# Substitutions in a nanobody against an MPN domain-containing protein

The target is an MPN domain-containing protein from Planctomycetia.

Target sequence: MITDGLQEEFHVVTLDTKHRMIGSHQITVGTLDASLVHPREVFRRAIRDASSCILLAHNHPSGDHAPSREDIEVTDRLTKAGQVVGINVLDHIVVAREGCVSIREYV

Starting nanobody, the first template (numbered sequentially): QVQLVESGGGSVQAGGSLRLSCAASGSISSFFAVGWFRQAPGKEREGVAALLPFMNNAYYANSVKGRFTVSLDNAKNTVYLQMNSLKPEDTALYYCAATNVFPLEFLRPESYDYWGQGTQVTVSA

In silico complex, binder last:
């Protein structure tokens, strides 16, 4: 049973070299705050899974697809960190009621 | 190779309930999305509901919102579609579908790579 999405959740999906899911990790619950999404936590999970790359995903309970400023900031910070660590951030998907938006294709 | 098998279809009077099951040969939790679709005779296949296992999120067509619920049982590797308050308009062949690629539109058939054979649901007045 799926709730009506009362809270924002930020997830990291770890992927292998063929972009198949290795794991899915919830990083935060509650309003997305860029300062609370720490690269060390994201990449600790990604390294432990022996990931080739990762996908970022979070939901908007309001139903609005548009990425917020915080969504873009988190994506940029994690992308830069991934480049240093050698685990690319493939995309950040904002999930809403009827679909999603790729931040990579939005900007 | 992925195989999806639907079951649980049947005939029911309007107002009744049915629960459809979709069993997968591989782990359902490894898919980005699992969707339910339906096709009535002479109509195009339409999305009914979709589940994103990794986020525990579900999406519903407006026509079924509040009446249908999608859920996952990881232990049985099965996705369910609980259909309540059924209407004659819900009569259709129901398909389970899955994708390894993250779908940008969850209720579009084109977003899904693997399909089951379908199970018939008939709702009489």
């Amino acid at each position: 049973m799926i709730t009506d999405g009362l809270q924002e959740e930020f997830h990291v999906v770890t992927l292998d070299t063929k972009h198949r899911m290795i794991g899915s990790h919830q990083i935060t619950v509650g309003t997305l705050d860029a300062s609370l999404v720490h690269p060390r936590e994201v990449f600790r999970r990604a390294i432990r899974d022996a990931s080739s790359c990762i996908l970022l995903a979070h939901n908007h309970p309001s139903g609005d697809h548009a990425p917020s400023r915080e969504d873009i900031e988190v994506t940029d910070r994690l992308t830069k960190a991934g480049q240093v660590v050698g685990i690319n951030v493939l995309d950040h998907i904002v999930v809403a009621r009827e679909g999603c938006v790729s931040i990579r294709e939005y900007v | 190779q992925v195989q999806l098998v639907e079951s649980g279809g049947g005939s029911v009077q309007a107002g009744g309930s049915l629960r459809l099951s979709c069993a997968a040969s591989g782990s359902i939790s490894s898919f980005f999305a699992v969707g339910w679709f339906r096709q009535a005779p002479g109509k195009e296949r339409e999305g009914v509901a979709a589940l994103l296992p990794f986020m525990n999120n579900a999406y519903y067509a407006n026509s079924v919102k509040g009446r249908f619920t999608v859920s996952l049982d990881n232990a049985k590797n099965t996705v369910y579609l609980q259909m309540n308050s059924l209407k004659p308009e819900d009569t259709a062949l129901y398909y389970c579908a899955a994708t390894n690629v993250f779908p940008l539109e969850f209720l579009r058939p084109e977003s899904y790579d693997y399909w089951g054979q379908g199970t018939q649901v008939t709702v009489s007045a």

All structures and outcomes here are computed predictions, untested by experiment.

## Round 1: p.Phe54Ser/p.Tyr59Phe/p.Phe102Trp

Q: Does p.Phe54Ser/p.Tyr59Phe/p.Phe102Trp help or hurt?

A: It hurts predicted binding. In the template's CDR2 loop, Phe54 rests against target Val13, Met21 and Ala57, while Tyr59 hydrogen-bonds to the backbone of target Ala96. In CDR3, Phe102 meets target Leu55, Ile93 and Cys100. The variant loses a ring at 54 and a hydroxyl at 59, and adds bulk at 102. It cannot be placed reliably, so the cause is unresolved.

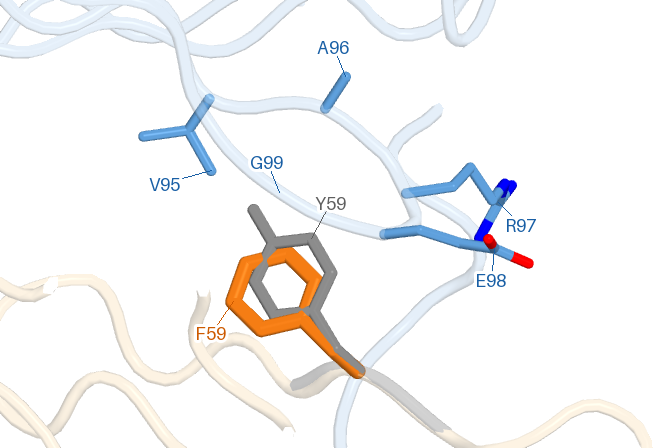
Binder p.Tyr59Phe, overlaid on the template's pose near target Val95, Ala96 and Arg97, with the old side chain gray, the new orange and target residues blue. These views use one predicted model apiece and draw its polar contacts as dashes; some don't hold up in repeat predictions, and the text doesn't count them.

## Round 2: p.Phe54Pro/p.Phe102Met

Q: Weaker or stronger: the binder with p.Phe54Pro/p.Phe102Met?

A: Weaker, by prediction. Two aromatic rings leave largely nonpolar patches, and proline could also disturb the hydrogen bond from the binder's backbone at 54 to target Ser24. No dependable pose emerges to confirm this.

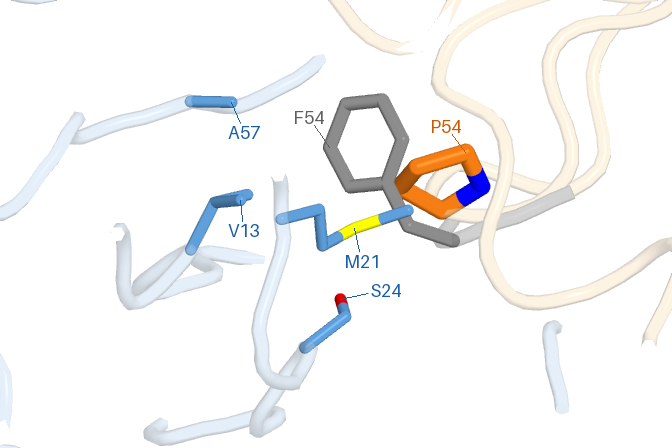
Binder p.Phe54Pro beside target Val13, Met21, Ser24 and Ala57.

## Round 3: p.Phe54Asn

Q: Is p.Phe54Asn positive, negative or null for affinity?

A: Negative, most likely, as modelled. The variant's placement is uncertain, but this lone substitution shows that position 54 matters. A small polar amide probably covers target Val13, Met21 and Ala57 less well than a phenyl ring.

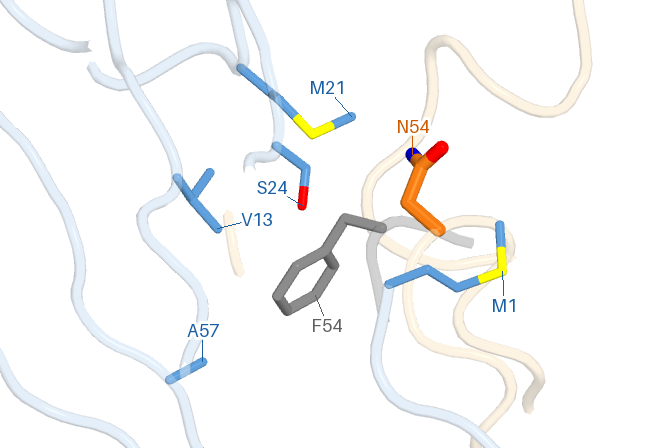
Binder p.Phe54Asn with target Val13, Met21, Ser24 and Ala57.

## Round 4: p.Phe31Ile

Q: In your opinion, does p.Phe31Ile push affinity up or down?

A: Neither direction, the prediction suggests. Both side chains at this CDR1 position only graze target Met21, so there seems little to gain or lose. The template keeps Phe31.

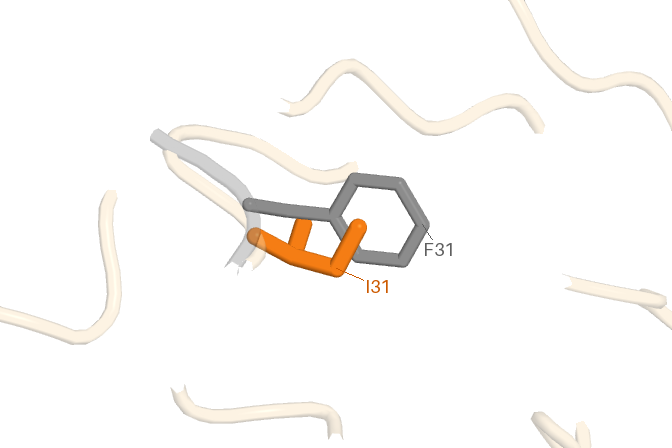
Binder p.Phe31Ile, with no target residue near enough to draw.

## Round 5: p.Phe54Leu/p.Tyr59Arg

Q: Does p.Phe54Leu/p.Tyr59Arg help or hurt?

A: It is predicted to hurt. Leucine keeps binder position 54 nonpolar but lacks a flat ring, while arginine puts a flexible, charged chain where Tyr59 lies along target Val95 to Glu98. Without a trustworthy pose, either could be responsible.

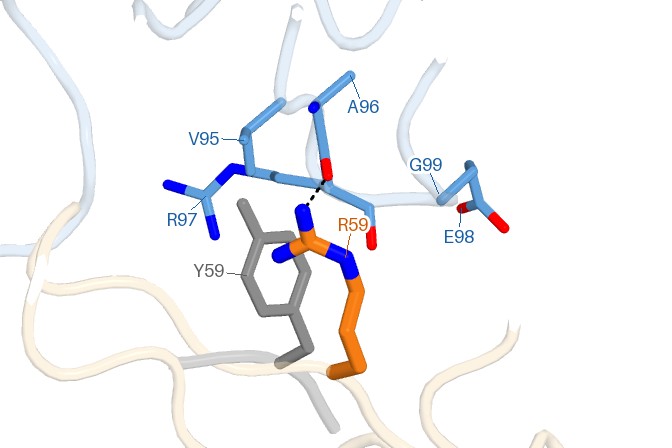
Binder p.Tyr59Arg alongside target Val95 through Gly99.

## Round 6: p.Met55Lys/p.Leu104Trp/p.Phe106Ile

Q: Weaker or stronger: the binder with p.Met55Lys/p.Leu104Trp/p.Phe106Ile?

A: Much weaker, as computed. Binder Met55 nestles among target His11, Ala57, His58, Asn59 and Val95, while binder Leu104 and Phe106 both touch target Cys100. Burying lysine's charge may be costly, but the variant has no clear placement and the CDR3 substitutions could contribute.

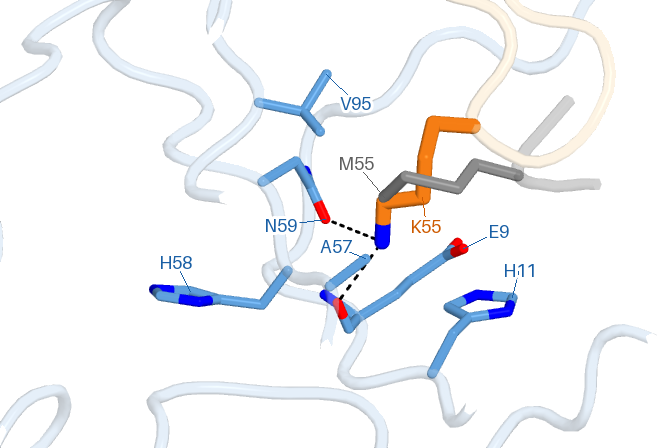
Binder p.Met55Lys among target His11, Ala57, His58, Asn59 and Val95.

## Round 7: p.Ser29Asn/p.Asn56Leu

Q: How would you rate p.Ser29Asn/p.Asn56Leu for affinity: positive, negative or null?

A: Most likely null, by prediction. Binder residue 29 still only brushes target Met21. Binder Leu56 settles against target Ile2, which asparagine scarcely reaches, but this brings no evident benefit. The template stays unchanged.

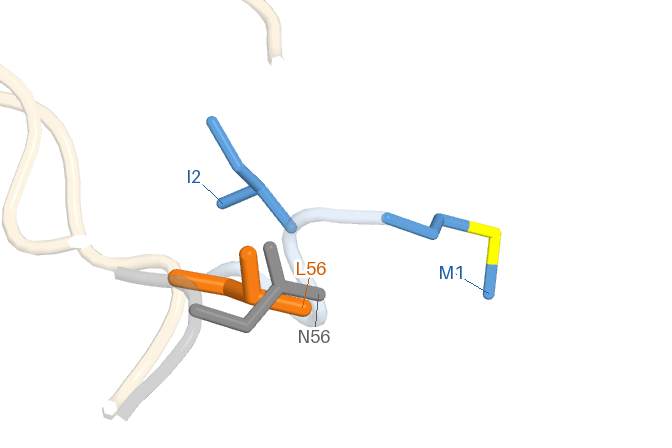
Binder p.Asn56Leu near target Met1 and Ile2.

## Round 8: p.Ser30Ile/p.Phe54Ser

Q: Would you say p.Ser30Ile/p.Phe54Ser pushes affinity up or down?

A: Down, in the model. Binder Ser30 hardly contacts target Met21, so losing the Phe54 ring is the likelier cause, in line with round 3. The new contacts cannot be established.

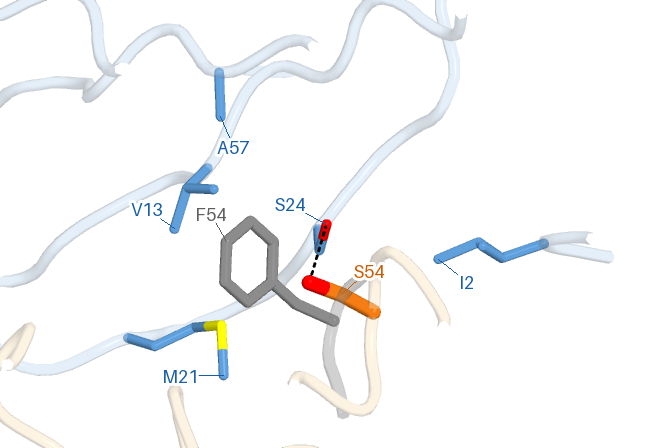
Binder p.Phe54Ser facing target Val13, Met21, Ser24 and Ala57.

## Round 9: p.Phe102Tyr

Q: Does p.Phe102Tyr help or hurt?

A: It helps predicted binding greatly. The ring stays on target Leu55 and Ile93, leaves Cys100, and reaches Leu90 and Asp91. Tyrosine's hydroxyl suits that carboxylate and hydrogen-bonds to it. Backbone-to-backbone hydrogen bonds also appear, from binder Tyr102 to target His19 and from binder Asn100 to target Met21, suggesting that one polar anchor seats the loop. This variant becomes the template.

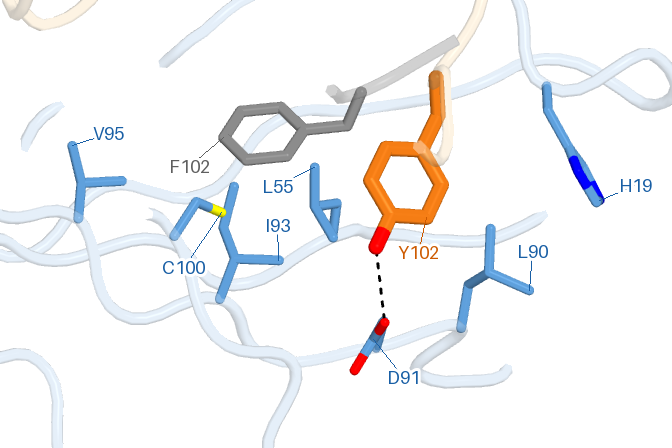
Binder p.Phe102Tyr among target His19, Leu55, Leu90, Asp91 and Ile93.

## Round 10: p.Asn57Gln/p.Val101Thr

Q: Weaker or stronger: the binder with p.Asn57Gln/p.Val101Thr?

A: Stronger, as modelled. Binder Gln57 keeps the contact with target Val95 and, being one carbon longer, reaches target Asn59 for a hydrogen bond. Binder Thr101 still meets target His19 but loses Arg20. Elsewhere, binder Tyr59 and Tyr60 gain contact with target Arg97. Neither substitution can be credited alone, and both enter the template.

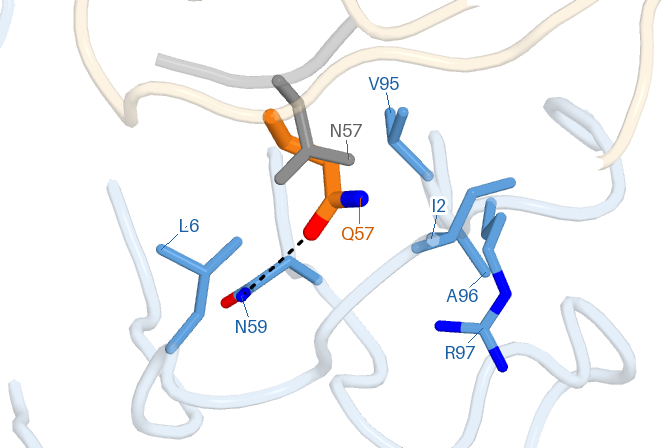
Binder p.Asn57Gln near target Asn59, Val95 and Ala96.

## Round 11: p.Phe32Asp/p.Tyr59Trp/p.Tyr102Glu

Q: Is p.Phe32Asp/p.Tyr59Trp/p.Tyr102Glu positive, negative or null for affinity?

A: Strongly negative, by prediction. Binder Phe32 covers target Val13, Met21 and Leu55, an unpromising place for aspartate's charge. Binder Glu102 lacks the anchoring ring and could repel target Asp91, while Trp59 adds bulk. These are inferences, since no reliable pose results.

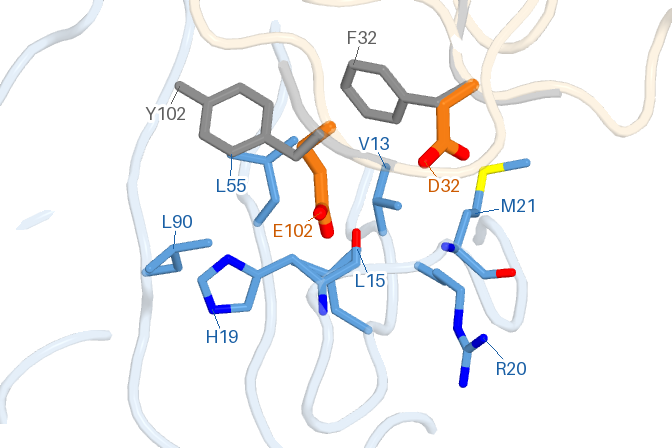
Binder p.Tyr102Glu/p.Phe32Asp, overlaid on the template's pose near target Val13, His19, Met21 and Leu55.

## Round 12: p.Ser29Ile/p.Asn100Ser/p.Tyr102Leu

Q: In your view, does p.Ser29Ile/p.Asn100Ser/p.Tyr102Leu move affinity up or down?

A: Far down, as computed. Binder Leu102 touches target Ile93 and Cys100 but has no hydroxyl for Asp91. The backbone bonds to target His19 and Met21 vanish and the nanobody shifts, with its residue 29 still peripheral. Nonpolar contact alone seems a poor replacement for that network.

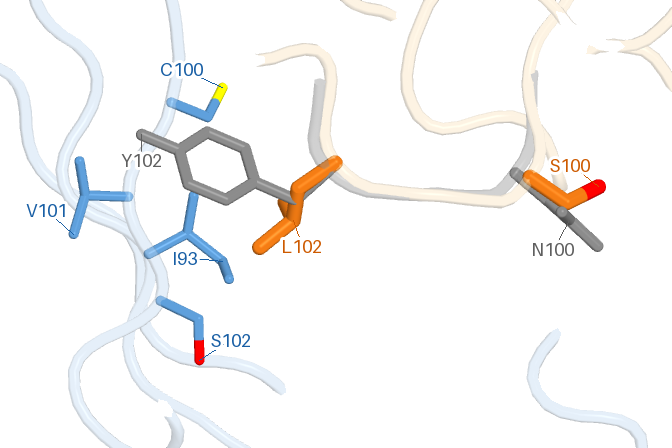
Binder p.Tyr102Leu/p.Asn100Ser near target Ile93 and Cys100, with the template overlaid on the new pose.

## Round 13: p.Leu52Val/p.Phe106Tyr

Q: Does p.Leu52Val/p.Phe106Tyr help or hurt?

A: It hurts predicted binding badly. Binder Leu52 skims target Ile93 and Val95, and binder Phe106 leans on target Ile93 and Cys100. Neither replacement holds a lasting contact. The nanobody moves, and its Met55 leaves target His11 and Ala57. The added hydroxyl may lack a partner here, though shortening residue 52 could also matter.

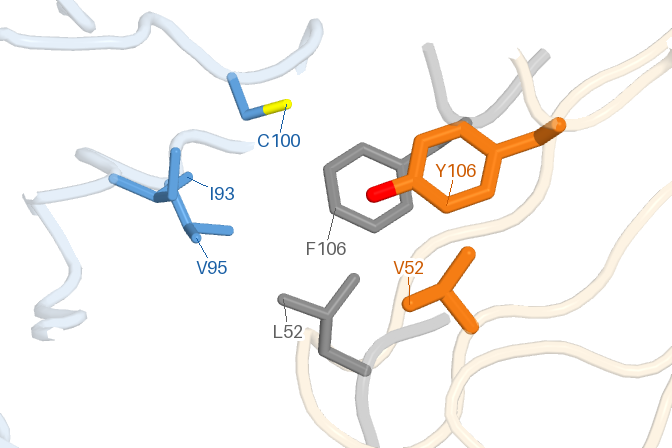
Binder p.Phe106Tyr/p.Leu52Val beside target Ile93, Val95 and Cys100.

## Round 14: p.Asn100Leu/p.Phe106Leu/p.Leu107Phe

Q: Weaker or stronger: the binder with p.Asn100Leu/p.Phe106Leu/p.Leu107Phe?

A: Far weaker, in the model. The pose changes, and binder residue 100 loses its backbone bond to target Met21. Binder Leu106 lands on target Gly99, while binder Phe107 just reaches target Arg97 and Glu98. Asparagine at 100 may support the loop's shape, but its effect is not isolated.

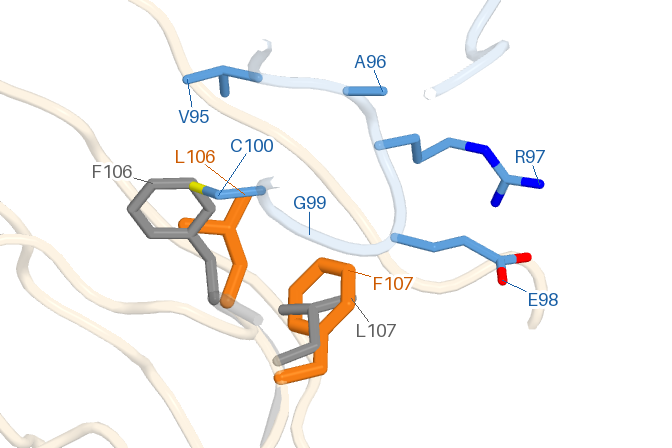
Binder p.Phe106Leu/p.Leu107Phe along target Val95 through Cys100, with the template overlaid on the new pose.

## Round 15: p.Leu52Ile/p.Pro103Thr/p.Phe106Leu

Q: How would you rate p.Leu52Ile/p.Pro103Thr/p.Phe106Leu for affinity: positive, negative or null?

A: Positive, most likely, as computed. Direct contacts do not explain it: binder Ile52 and Leu106 only brush the target around Cys100, and binder Thr103 makes no stable contact.

Elsewhere, binder Leu104 gains target Cys100 and Ser102, and binder Tyr59 regains its bond to the backbone of target Ala96, although binder Gln57 loses its bond to target Asn59. Replacing proline may let CDR3 settle differently. All three substitutions join the template, so Leu106 alone probably does not explain round 14.

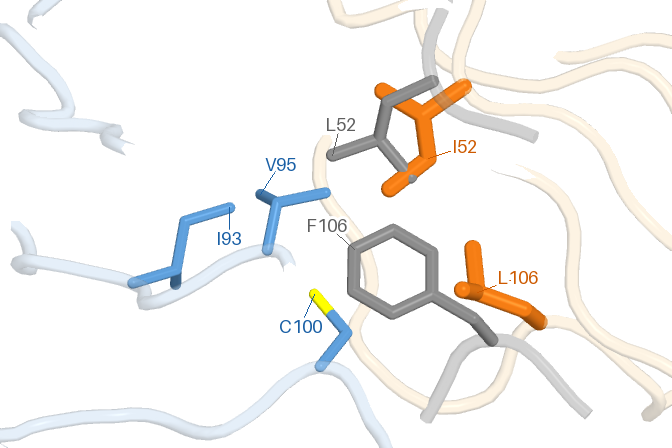
Binder p.Phe106Leu/p.Leu52Ile beside target Ile93, Val95 and Cys100.

## Round 16: p.Phe54Trp/p.Met55Ser

Q: Do you think p.Phe54Trp/p.Met55Ser pushes affinity up or down?

A: Down, by prediction. Binder Trp54 retains phenylalanine's partners, target His11, Val13, Met21, Ser24 and Ala57. Binder Ser55, however, gives up target His11, Ala57 and His58 and only grazes Val95. The space methionine vacates is the likelier problem.

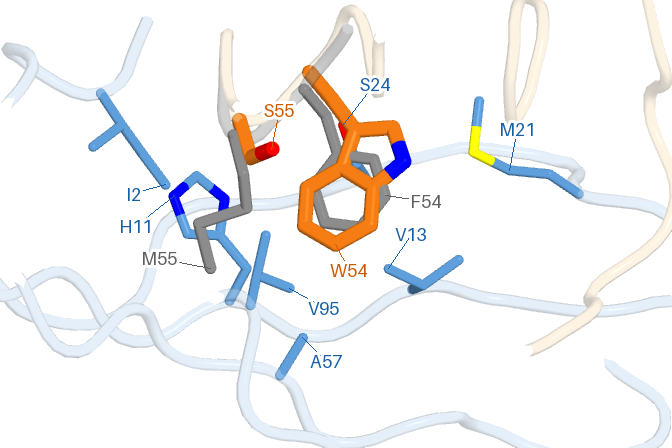
Binder p.Phe54Trp/p.Met55Ser with target His11, Val13, Met21, Ala57 and Val95.

## Round 17: p.Ser30Arg/p.Phe31Met/p.Phe54Asn

Q: Does p.Ser30Arg/p.Phe31Met/p.Phe54Asn help or hurt?

A: It is expected to hurt. Binder residues 30 and 31 remain at the fringe of target Met21. Binder Asn54 keeps only target Ser24, which points again to lost nonpolar coverage.

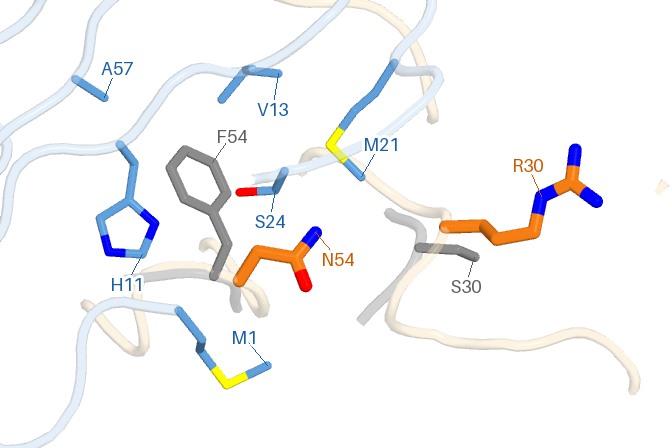
Binder p.Phe54Asn/p.Ser30Arg with target His11, Val13, Met21 and Ser24.

## Round 18: p.Ser30Val/p.Phe54Val/p.Leu104Lys

Q: Weaker or stronger: the binder with p.Ser30Val/p.Phe54Val/p.Leu104Lys?

A: Much weaker, as modelled. Binder Lys104 trades target Cys100 and Ser102 for salt bridges with Asp91 and Glu105. Binder Val54 gains a backbone bond to target Ile2 but keeps only Val13 of the ring's partners. Binder Met55 loses target His11 and His58, and binder residue 30 stays marginal. The new polar bonds apparently cannot repay the lost packing.

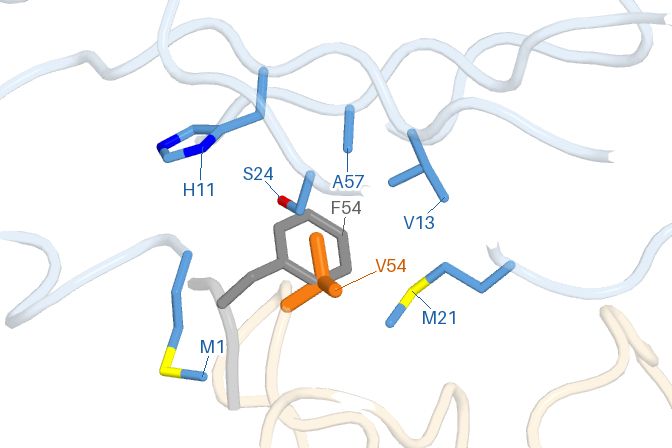
Binder p.Phe54Val facing target His11, Val13, Met21 and Ala57.

## The resulting design

The best design comes from round 15 and carries p.Leu52Ile/p.Asn57Gln/p.Val101Thr/p.Phe102Tyr/p.Pro103Thr/p.Phe106Leu. It is predicted to bind far better than the starting nanobody, with a confidently modelled interface.

Final sequence: QVQLVESGGGSVQAGGSLRLSCAASGSISSFFAVGWFRQAPGKEREGVAALIPFMNQAYYANSVKGRFTVSLDNAKNTVYLQMNSLKPEDTALYYCAATNTYTLELLRPESYDYWGQGTQVTVSA

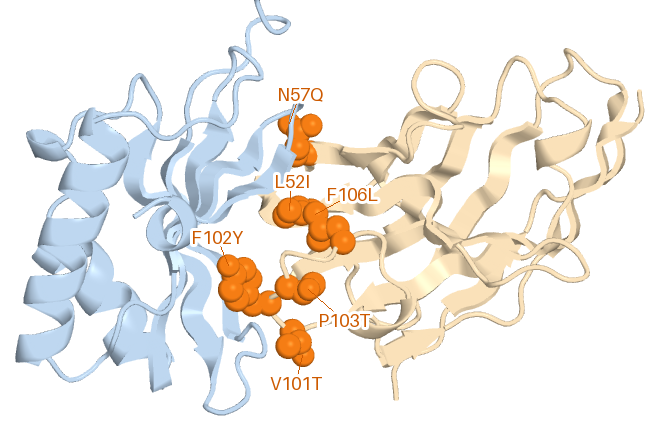
The whole final complex, target pale blue and binder pale orange, with side chains that differ from the start as orange spheres.

## What this target wants from a binder

The predictions most clearly favor tyrosine at binder position 102, with its ring on target Leu55, Leu90 and Ile93 and its hydroxyl bonded to Asp91. Around it, the CDR3 backbone pairs with target His19 and Met21, and nonpolar binder Leu104 covers target Cys100 and Ser102.

In CDR2, they favor phenylalanine at 54 across target His11, Val13, Met21 and Ala57, and a long, uncharged methionine at 55 reaching target His58 and Val95. Binder Gln57 and Tyr59 line the stretch around target Ala96, while binder Phe32 in CDR1 adds a ring against target Leu55. Apart from positions 54 and 102, these preferences rest on contacts and combined substitutions.

Designs fare worse in the predictions when they shrink binder residues 54 or 55, put charges on nonpolar patches, or lose CDR3's hydrogen bonds. The substitutions tried at peripheral binder positions 29, 31 and 56 offer no evident gain.